# Variants of a minibinder against a Pseudomonas metal ABC transporter ATPase

Target sequence: MNLHRLTELAVKGEIRELQLLSLEGGFYLARVKLDHAEMTLLGDDAKPLRIRSTTHLRDLLQRVPPFPCVLVQQCVHDEMCGVREGPIGALRVPFTLDSSV

Starting binder sequence: QPDEKISFEEAIEAFLIRLKQTIYIIENPENYDLDDPEQEKLYYENIAYAFIDLYLIVSVYYKQNYA

Structure prediction before any mutation:
């Protein structure tokens, strides 16, 4: 979905959660969760929109109704995540898109 | 506020992961053409934004547990 479609869904209250997923090189992708679907936020070139930070995300969405957001980061310390099964679990840091830092 | 809570261990780990990414930006200025004023601005802006994200992680934990 693009930013225009994201805005339409946010106005309808259909957005359950937006996830900022860390990429190599310090960028993020946004995965948008709906009731029965997950979609990647796309730029104008129809490629995944590269997000530089939560500040950059706030600037992109400044006219969009707020919805739940989470930073998703890969755990890099096996010892700290040693009780988890399978791949080292992603860490979730919940945040909001309000104007305050 | 978000309903989901973060543990101290999770907050520290998320902070350390983000700190490593912040150090990567600082240590790799060659990813930017610093002779270009727009690229120099972007380099410092991305460092500043990375520090804001570090603060966000700590502040989320603090607000959930002490504020």
């Amino acid at each position: 979905m693009n930013l225009h479609r994201l805005t339409e869904l946010a106005v309808k209250g259909e957005i359950r959660e937006l996830q900022l997923l860390s990429l190599e090189g310090g960028f993020y992708l946004a995965r948008v969760k709906l009731d029965h679907a997950e979609m990647t936020l796309l730029g104008d070139d129809a490629k995944p929109l590269r997000i530089r930070s939560t500040t950059h995300l706030r600037d992109l969405l400044q006219r969009v109704p707020p919805f739940p957001c989470v930073l998703v980061q890969q755990c890099v310390h096996d010892e700290m995540c040693g009780v988890r099964e399978g791949p080292i679990g992603a860490l979730r840091v919940p945040f909001t898109l309000d104007s305050s830092v | 506020q978000p309903d989901e809570k973060i543990s101290f261990e999770e907050a520290i780990e998320a902070f350390l992961i983000r700190l490593k990414q912040t150090i990567y930006i600082i240590e790799n200025p060659e990813n930017y053409d610093l002779d270009d004023p727009e690229q120099e601005k972007l380099y410092y802006e991305n460092i500043a934004y990375a520090f804001i994200d570090l603060y966000l992680i700590v502040s989320v934990y603090y607000k959930q547990n002490y504020a």

All structures were computer models, and effects on binding were predicted from them rather than measured.

## 1. p.Leu56Ala

In the starting design, the first template, Leu56 of helix 2 rested against target Thr54. Alanine was predicted to destabilize the complex. The mutant could not be placed reliably, but a methyl group was probably too small to replace leucine's packing.

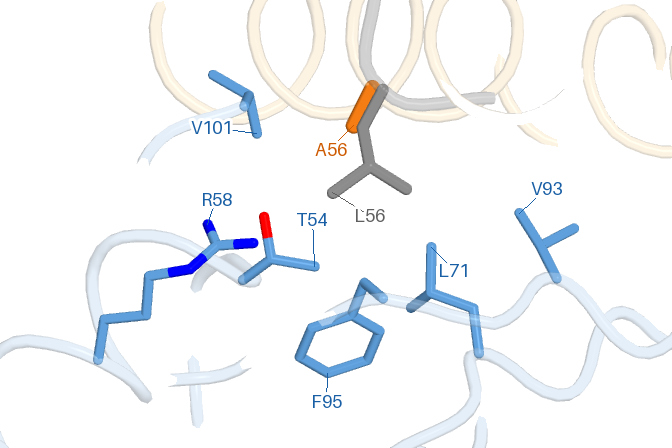
Change p.Leu56Ala near target Thr54 and Phe95, with the old side chain gray, the new one orange and target residues blue. Each close-up shows one of several predicted models, with close polar atoms joined by dashes; a bond that most other predictions lack is treated as absent in the text.

## 2. p.Glu13Ile/p.Asp53His/p.Tyr55Val

Binder Glu13 touched target Cys75 and hydrogen-bonded to the His77 backbone. Binder Asp53 hydrogen-bonded to target Tyr28 and Thr54, while binder Tyr55 had no consistent partner. The mutant was predicted to bind worse. Its placement was uncertain, though lost hydrogen bonds were a plausible cause.

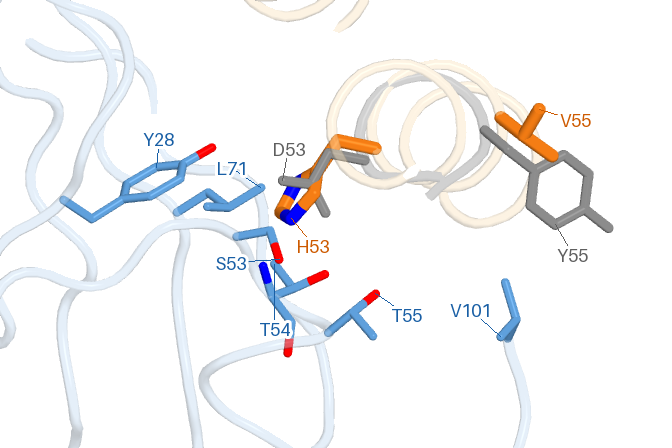
Changes p.Asp53His/p.Tyr55Val, overlaid on the template's pose near target Tyr28 and Thr54.

## 3. p.Val60Met

Val60, in binder helix 2, lay against target Val93 and Pro94. Methionine was predicted to destabilize the complex. No dependable arrangement emerged; the longer side chain may have crowded this patch.

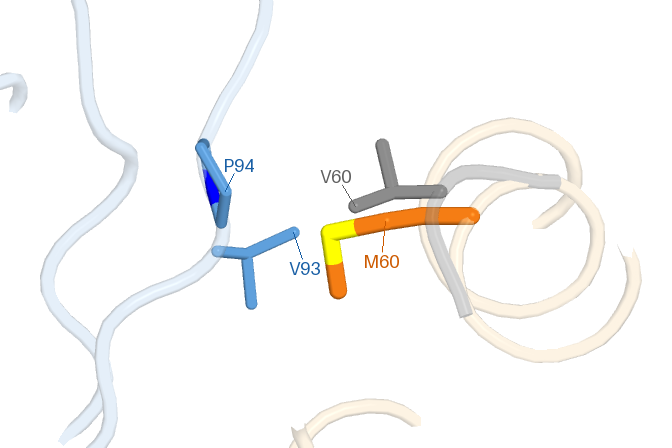
Change p.Val60Met beside target Val93 and Pro94.

## 4. p.Ile52Asp

Ile52, in binder helix 2, only grazed target Thr55. Aspartate was predicted to stabilize the complex greatly, and this mutant became the template. Asp52 packed against that threonine and hydrogen-bonded to it, suggesting that its hydroxyl was better served by an acceptor than by a hydrocarbon. Binder Tyr49 also gained contact with target Arg52 and His56, although helix 1 lost contact with target Val76 and Met80.

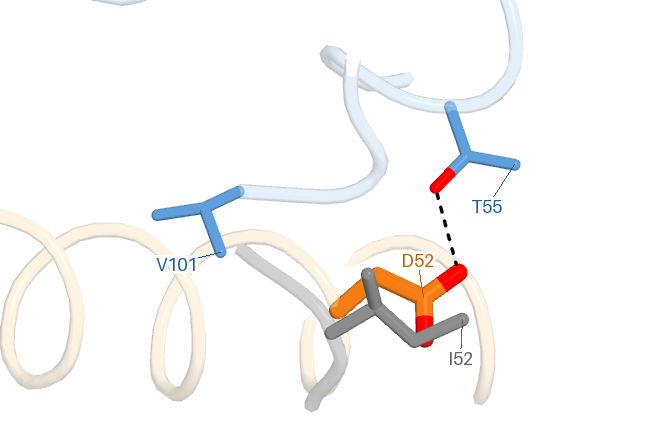
Change p.Ile52Asp near target Thr55 and Val101.

## 5. p.Ile6Tyr/p.Ile17His/p.Ile57Tyr

Binder Ile6 contacted target Val93, Ile17 met target Gln73, and Ile57 touched target Leu71 and Val93. This mutant was predicted to bind far worse. It had no reliable pose, perhaps because the rings did not fit where the isoleucines had packed.

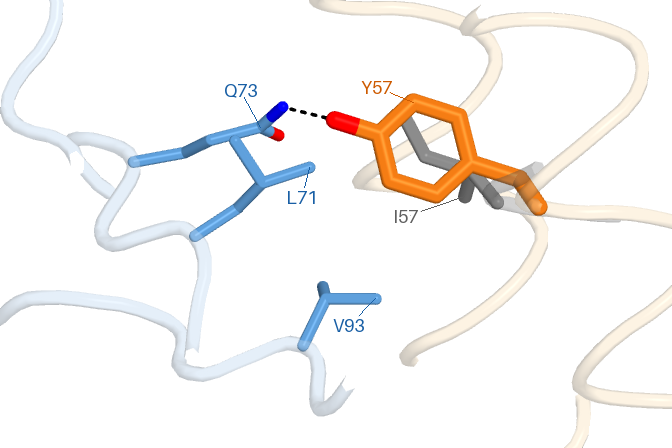
Change p.Ile57Tyr near target Leu71, Gln73 and Val93.

## 6. p.Glu4Asp

Glu4, in the binder's N-terminal loop, formed a salt bridge with target Arg92 but lay near the like-charged target Glu17. Predicted binding was essentially unchanged, and the template was kept. Asp4 retained the bridge and touched target Pro94, so either acid apparently served.

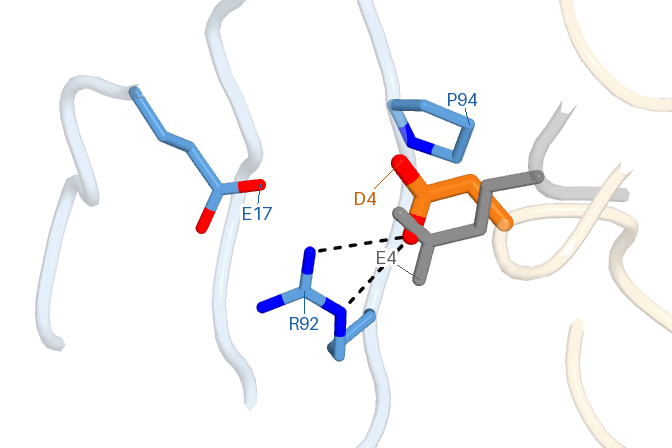
Change p.Glu4Asp among target Glu17, Arg92 and Pro94.

## 7. p.Ile6Gln/p.Glu10Leu/p.Ser59Ile

Binder Ile6 lay on target Val93 and Glu10 on target Leu91, while Ser59 brushed target Val101. The changes were predicted to destabilize the complex strongly. Leu10 reached target Cys75 and Gly89 through Leu91, but Gln6 and Ile59 had no steady partners, and binder Glu4 lost its salt bridge. Loosening of the N-terminal loop may have outweighed the added packing.

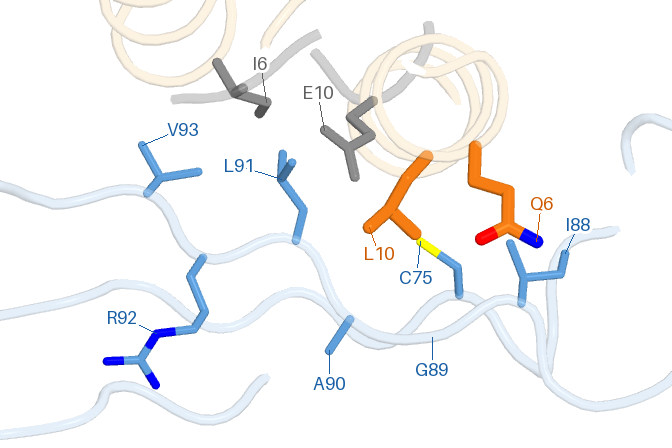
Changes p.Ile6Gln/p.Glu10Leu near target Cys75, Leu91 and Val93.

## 8. p.Asp53Leu/p.Leu56Arg

Binder Asp53 hydrogen-bonded to target Tyr28 and Thr54, and Leu56 sat against target Thr54 and Phe95. Far worse binding was predicted. The geometry was unresolved, but removing an acceptor while putting a charge into a packing site probably mismatched both surfaces.

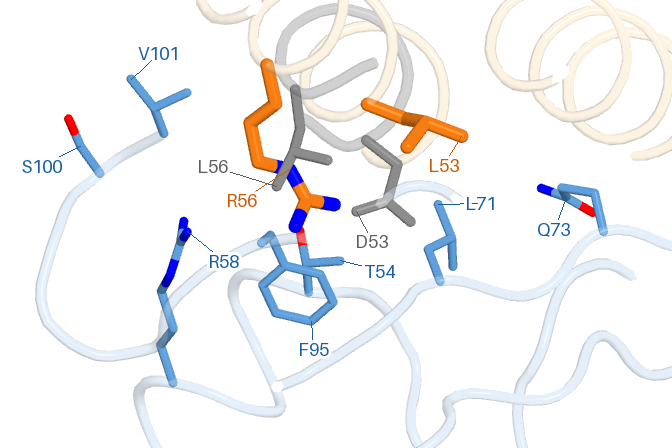
Changes p.Asp53Leu/p.Leu56Arg, overlaid on the template's pose near target Thr54, Arg58 and Phe95.

## 9. p.Arg18Ile

From binder helix 1, Arg18 hydrogen-bonded to target Tyr28 and the backbones of Gly26 and Arg52, and also lay against the tyrosine. Isoleucine was predicted to destabilize the complex severely. It merely skimmed target Leu71 and Gln73, presumably lacking the reach and hydrogen-bond donors that the network required.

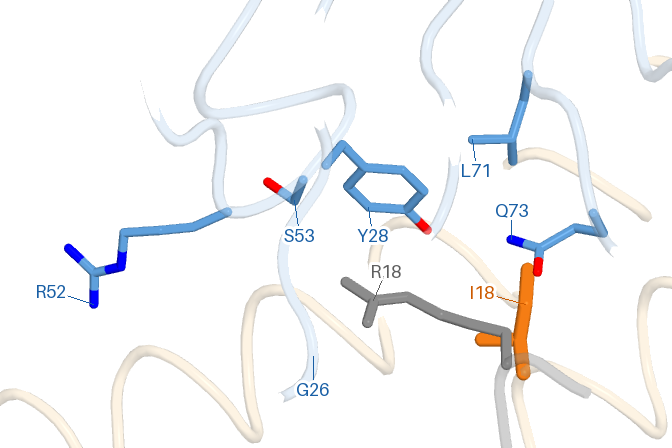
Change p.Arg18Ile near target Gly26, Tyr28 and Arg52.

## 10. p.Glu10Asp/p.Ser59Arg

Glu10, in binder helix 1, contacted target Leu91; Ser59, in helix 2, lightly touched target Val101. The mutant was predicted to bind better and became the template. Asp10 kept the leucine contact, and Arg59 found no stable partner. Binder Arg18 traded its hydrogen bond to target Gly26 for one to Ser22 and met target Gln73. These contacts did not clearly explain the gain.

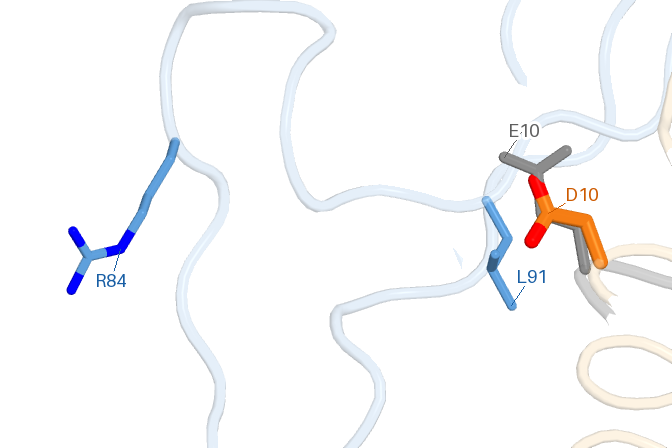
Change p.Glu10Asp near target Arg84 and Leu91.

## 11. p.Gln1Ser/p.Asn46Asp/p.Arg59Ser

Binder Gln1 and Arg59 lacked steady contacts, whereas Asn46 of helix 2 hydrogen-bonded to target Arg52. The changes were predicted to stabilize the complex and were all carried forward. Asp46 formed a salt bridge with that arginine, the restored Ser59 packed against target Val101, and Ser1 made only glancing contacts. Binder Arg18 regained backbone bonds to target Gly26 and Arg52, while binder Gln21 took over the bond to target Ser22. Charge pairing plausibly helped, although its contribution was not isolated.

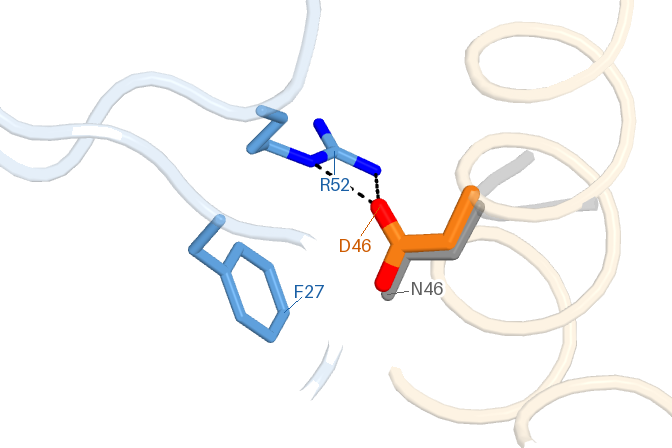
Change p.Asn46Asp beside target Phe27 and Arg52.

## 12. p.Ser1Lys/p.Gln21Ser

Binder Ser1 grazed target Glu17, Pro68 and Pro94; Gln21 of helix 1 hydrogen-bonded to target Ser22 and touched Gly26. The mutant was predicted to bind far worse. Lys1 remained peripheral, Ser21 lost the hydrogen bond, and binder Arg18 released the target Arg52 backbone. Serine may have been too short at position 21.

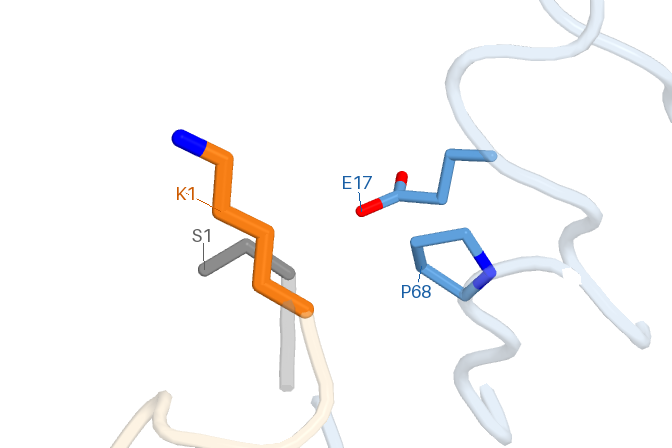
Change p.Ser1Lys near target Glu17 and Pro68.

## 13. p.Ser59Tyr

Binder Ser59 rested on target Val101. Tyrosine was predicted to leave stability about the same and was not retained. It touched the same valine, and binder Gln21 gained a hydrogen bond to target Gln73. Position 59 seemed to accept bulk without benefiting from it.

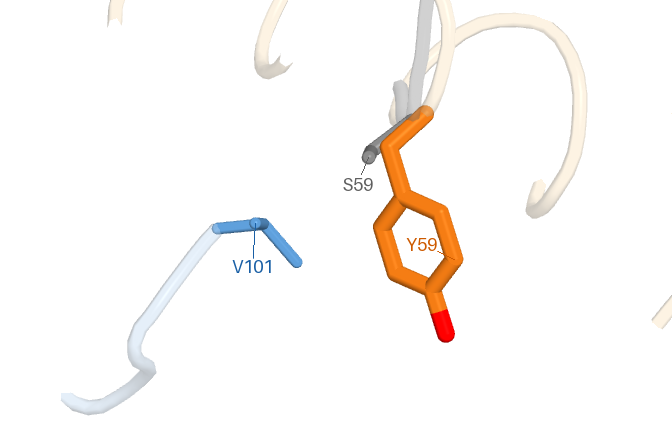
Change p.Ser59Tyr beside target Val101.

## 14. p.Glu4Leu/p.Leu42Tyr/p.Leu56Ile

Binder Glu4 paired with target Arg92, Leu42 brushed target Arg52, and Leu56 packed against target Thr54, Phe95 and Val101. Strong destabilization was predicted. Tyr42 gained packing and a backbone hydrogen bond with target Arg52, but Leu4 lost the salt bridge and Ile56 made only marginal contacts. Either loss could have contributed.

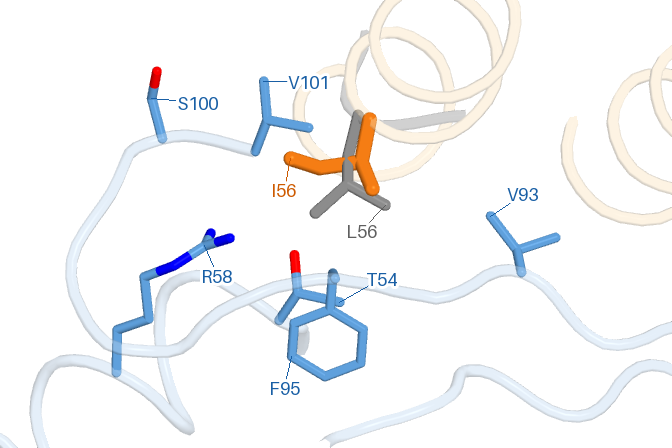
Change p.Leu56Ile near target Thr54, Phe95 and Val101.

## 15. p.Glu13Gln/p.Asp52Leu/p.Asp53Phe

All three binder acids made hydrogen bonds: Glu13 to target His77, Asp52 to target Thr55, and Asp53 to target Tyr28 and Thr54. The mutant was predicted to bind far worse. It could not be positioned confidently, consistent with nonpolar side chains leaving the target's hydroxyls without partners.

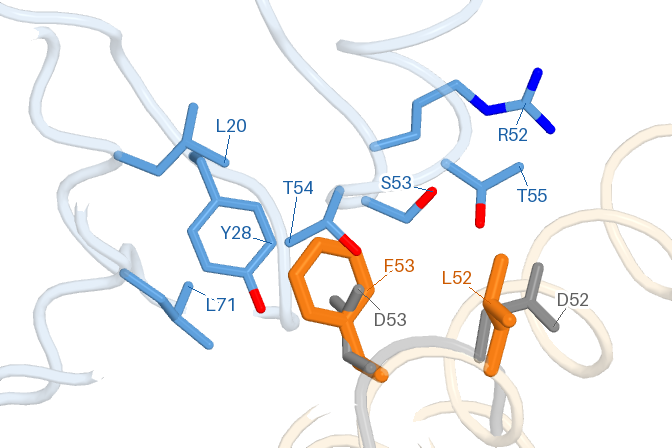
Changes p.Asp52Leu/p.Asp53Phe, overlaid on the template's pose near target Tyr28, Thr54 and Thr55.

## 16. p.Leu42Glu/p.Leu56Tyr

In binder helix 2, Leu42 just reached target Arg52, and Leu56 sat among target Thr54, Phe95 and Val101. The pair was predicted to destabilize the complex. Glu42 gained a salt bridge with target Arg50, and Tyr56 met target Phe95, Ser100 and the Thr96 backbone. However, binder Asp53 lost its bond to target Tyr28, Gln21 its bond to target Ser22, and Asp52 its packing against target Thr55. The larger ring may have displaced the helix.

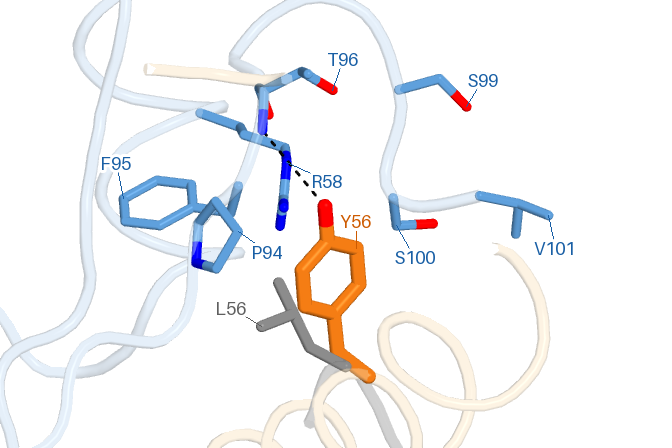
Change p.Leu56Tyr near target Phe95, Thr96 and Ser100.

## 17. p.Glu13Asp/p.Arg18Gly/p.Asp46Lys

Binder Glu13 bonded to target His77, Arg18 engaged target Gly26, Tyr28 and Arg52, and Asp46 paired with target Arg52. Far worse binding was predicted. All three replacements made only faint contacts, and binder Glu45 also lost its salt bridge to target Arg52. Lost hydrogen bonds and repulsion between lysine and that arginine were likely contributors.

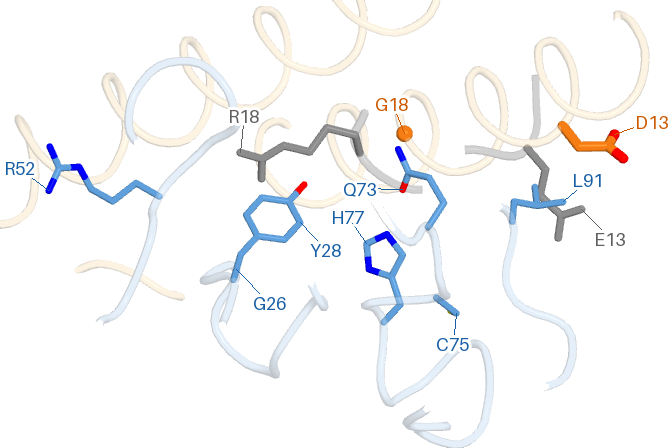
Changes p.Glu13Asp/p.Arg18Gly near target Tyr28, Arg52 and His77.

## Final design and target preferences

Mutant 11 ranked highest and was predicted to bind far better than the starting design, from which it differed by p.Gln1Ser/p.Glu10Asp/p.Asn46Asp/p.Ile52Asp.

Final binder sequence: SPDEKISFEDAIEAFLIRLKQTIYIIENPENYDLDDPEQEKLYYEDIAYAFDDLYLIVSVYYKQNYA

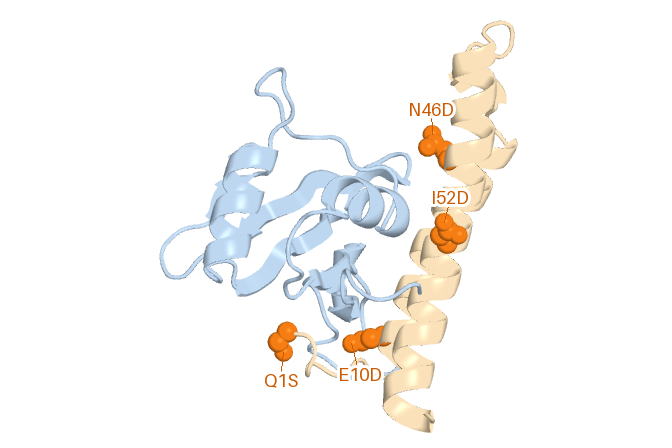
The final complex, with the target pale blue, the binder pale orange and side chains differing from the start as orange spheres.

The predictions favored a polar core. Single changes supported aspartate at binder position 52, facing target Thr55, and arginine at 18, donating hydrogen bonds around target Tyr28. Combined changes suggested keeping binder Asp53 for target Tyr28 and Thr54, Gln21 for target Ser22, and Glu13 for target His77, with acids at 46 and 4 opposite target Arg52 and Arg92, respectively.

Beside this core, the models preferred closely fitting aliphatic side chains: binder Leu56 against target Thr54 and Phe95, Val60 against target Val93 and Pro94, and, less certainly, Ile6 and Ile57 around target Val93. Binder position 59 was tolerant. The predictions argued against resizing Leu56, lengthening Val60, making the core's hydrogen-bonding residues nonpolar, or placing a positive charge at position 46.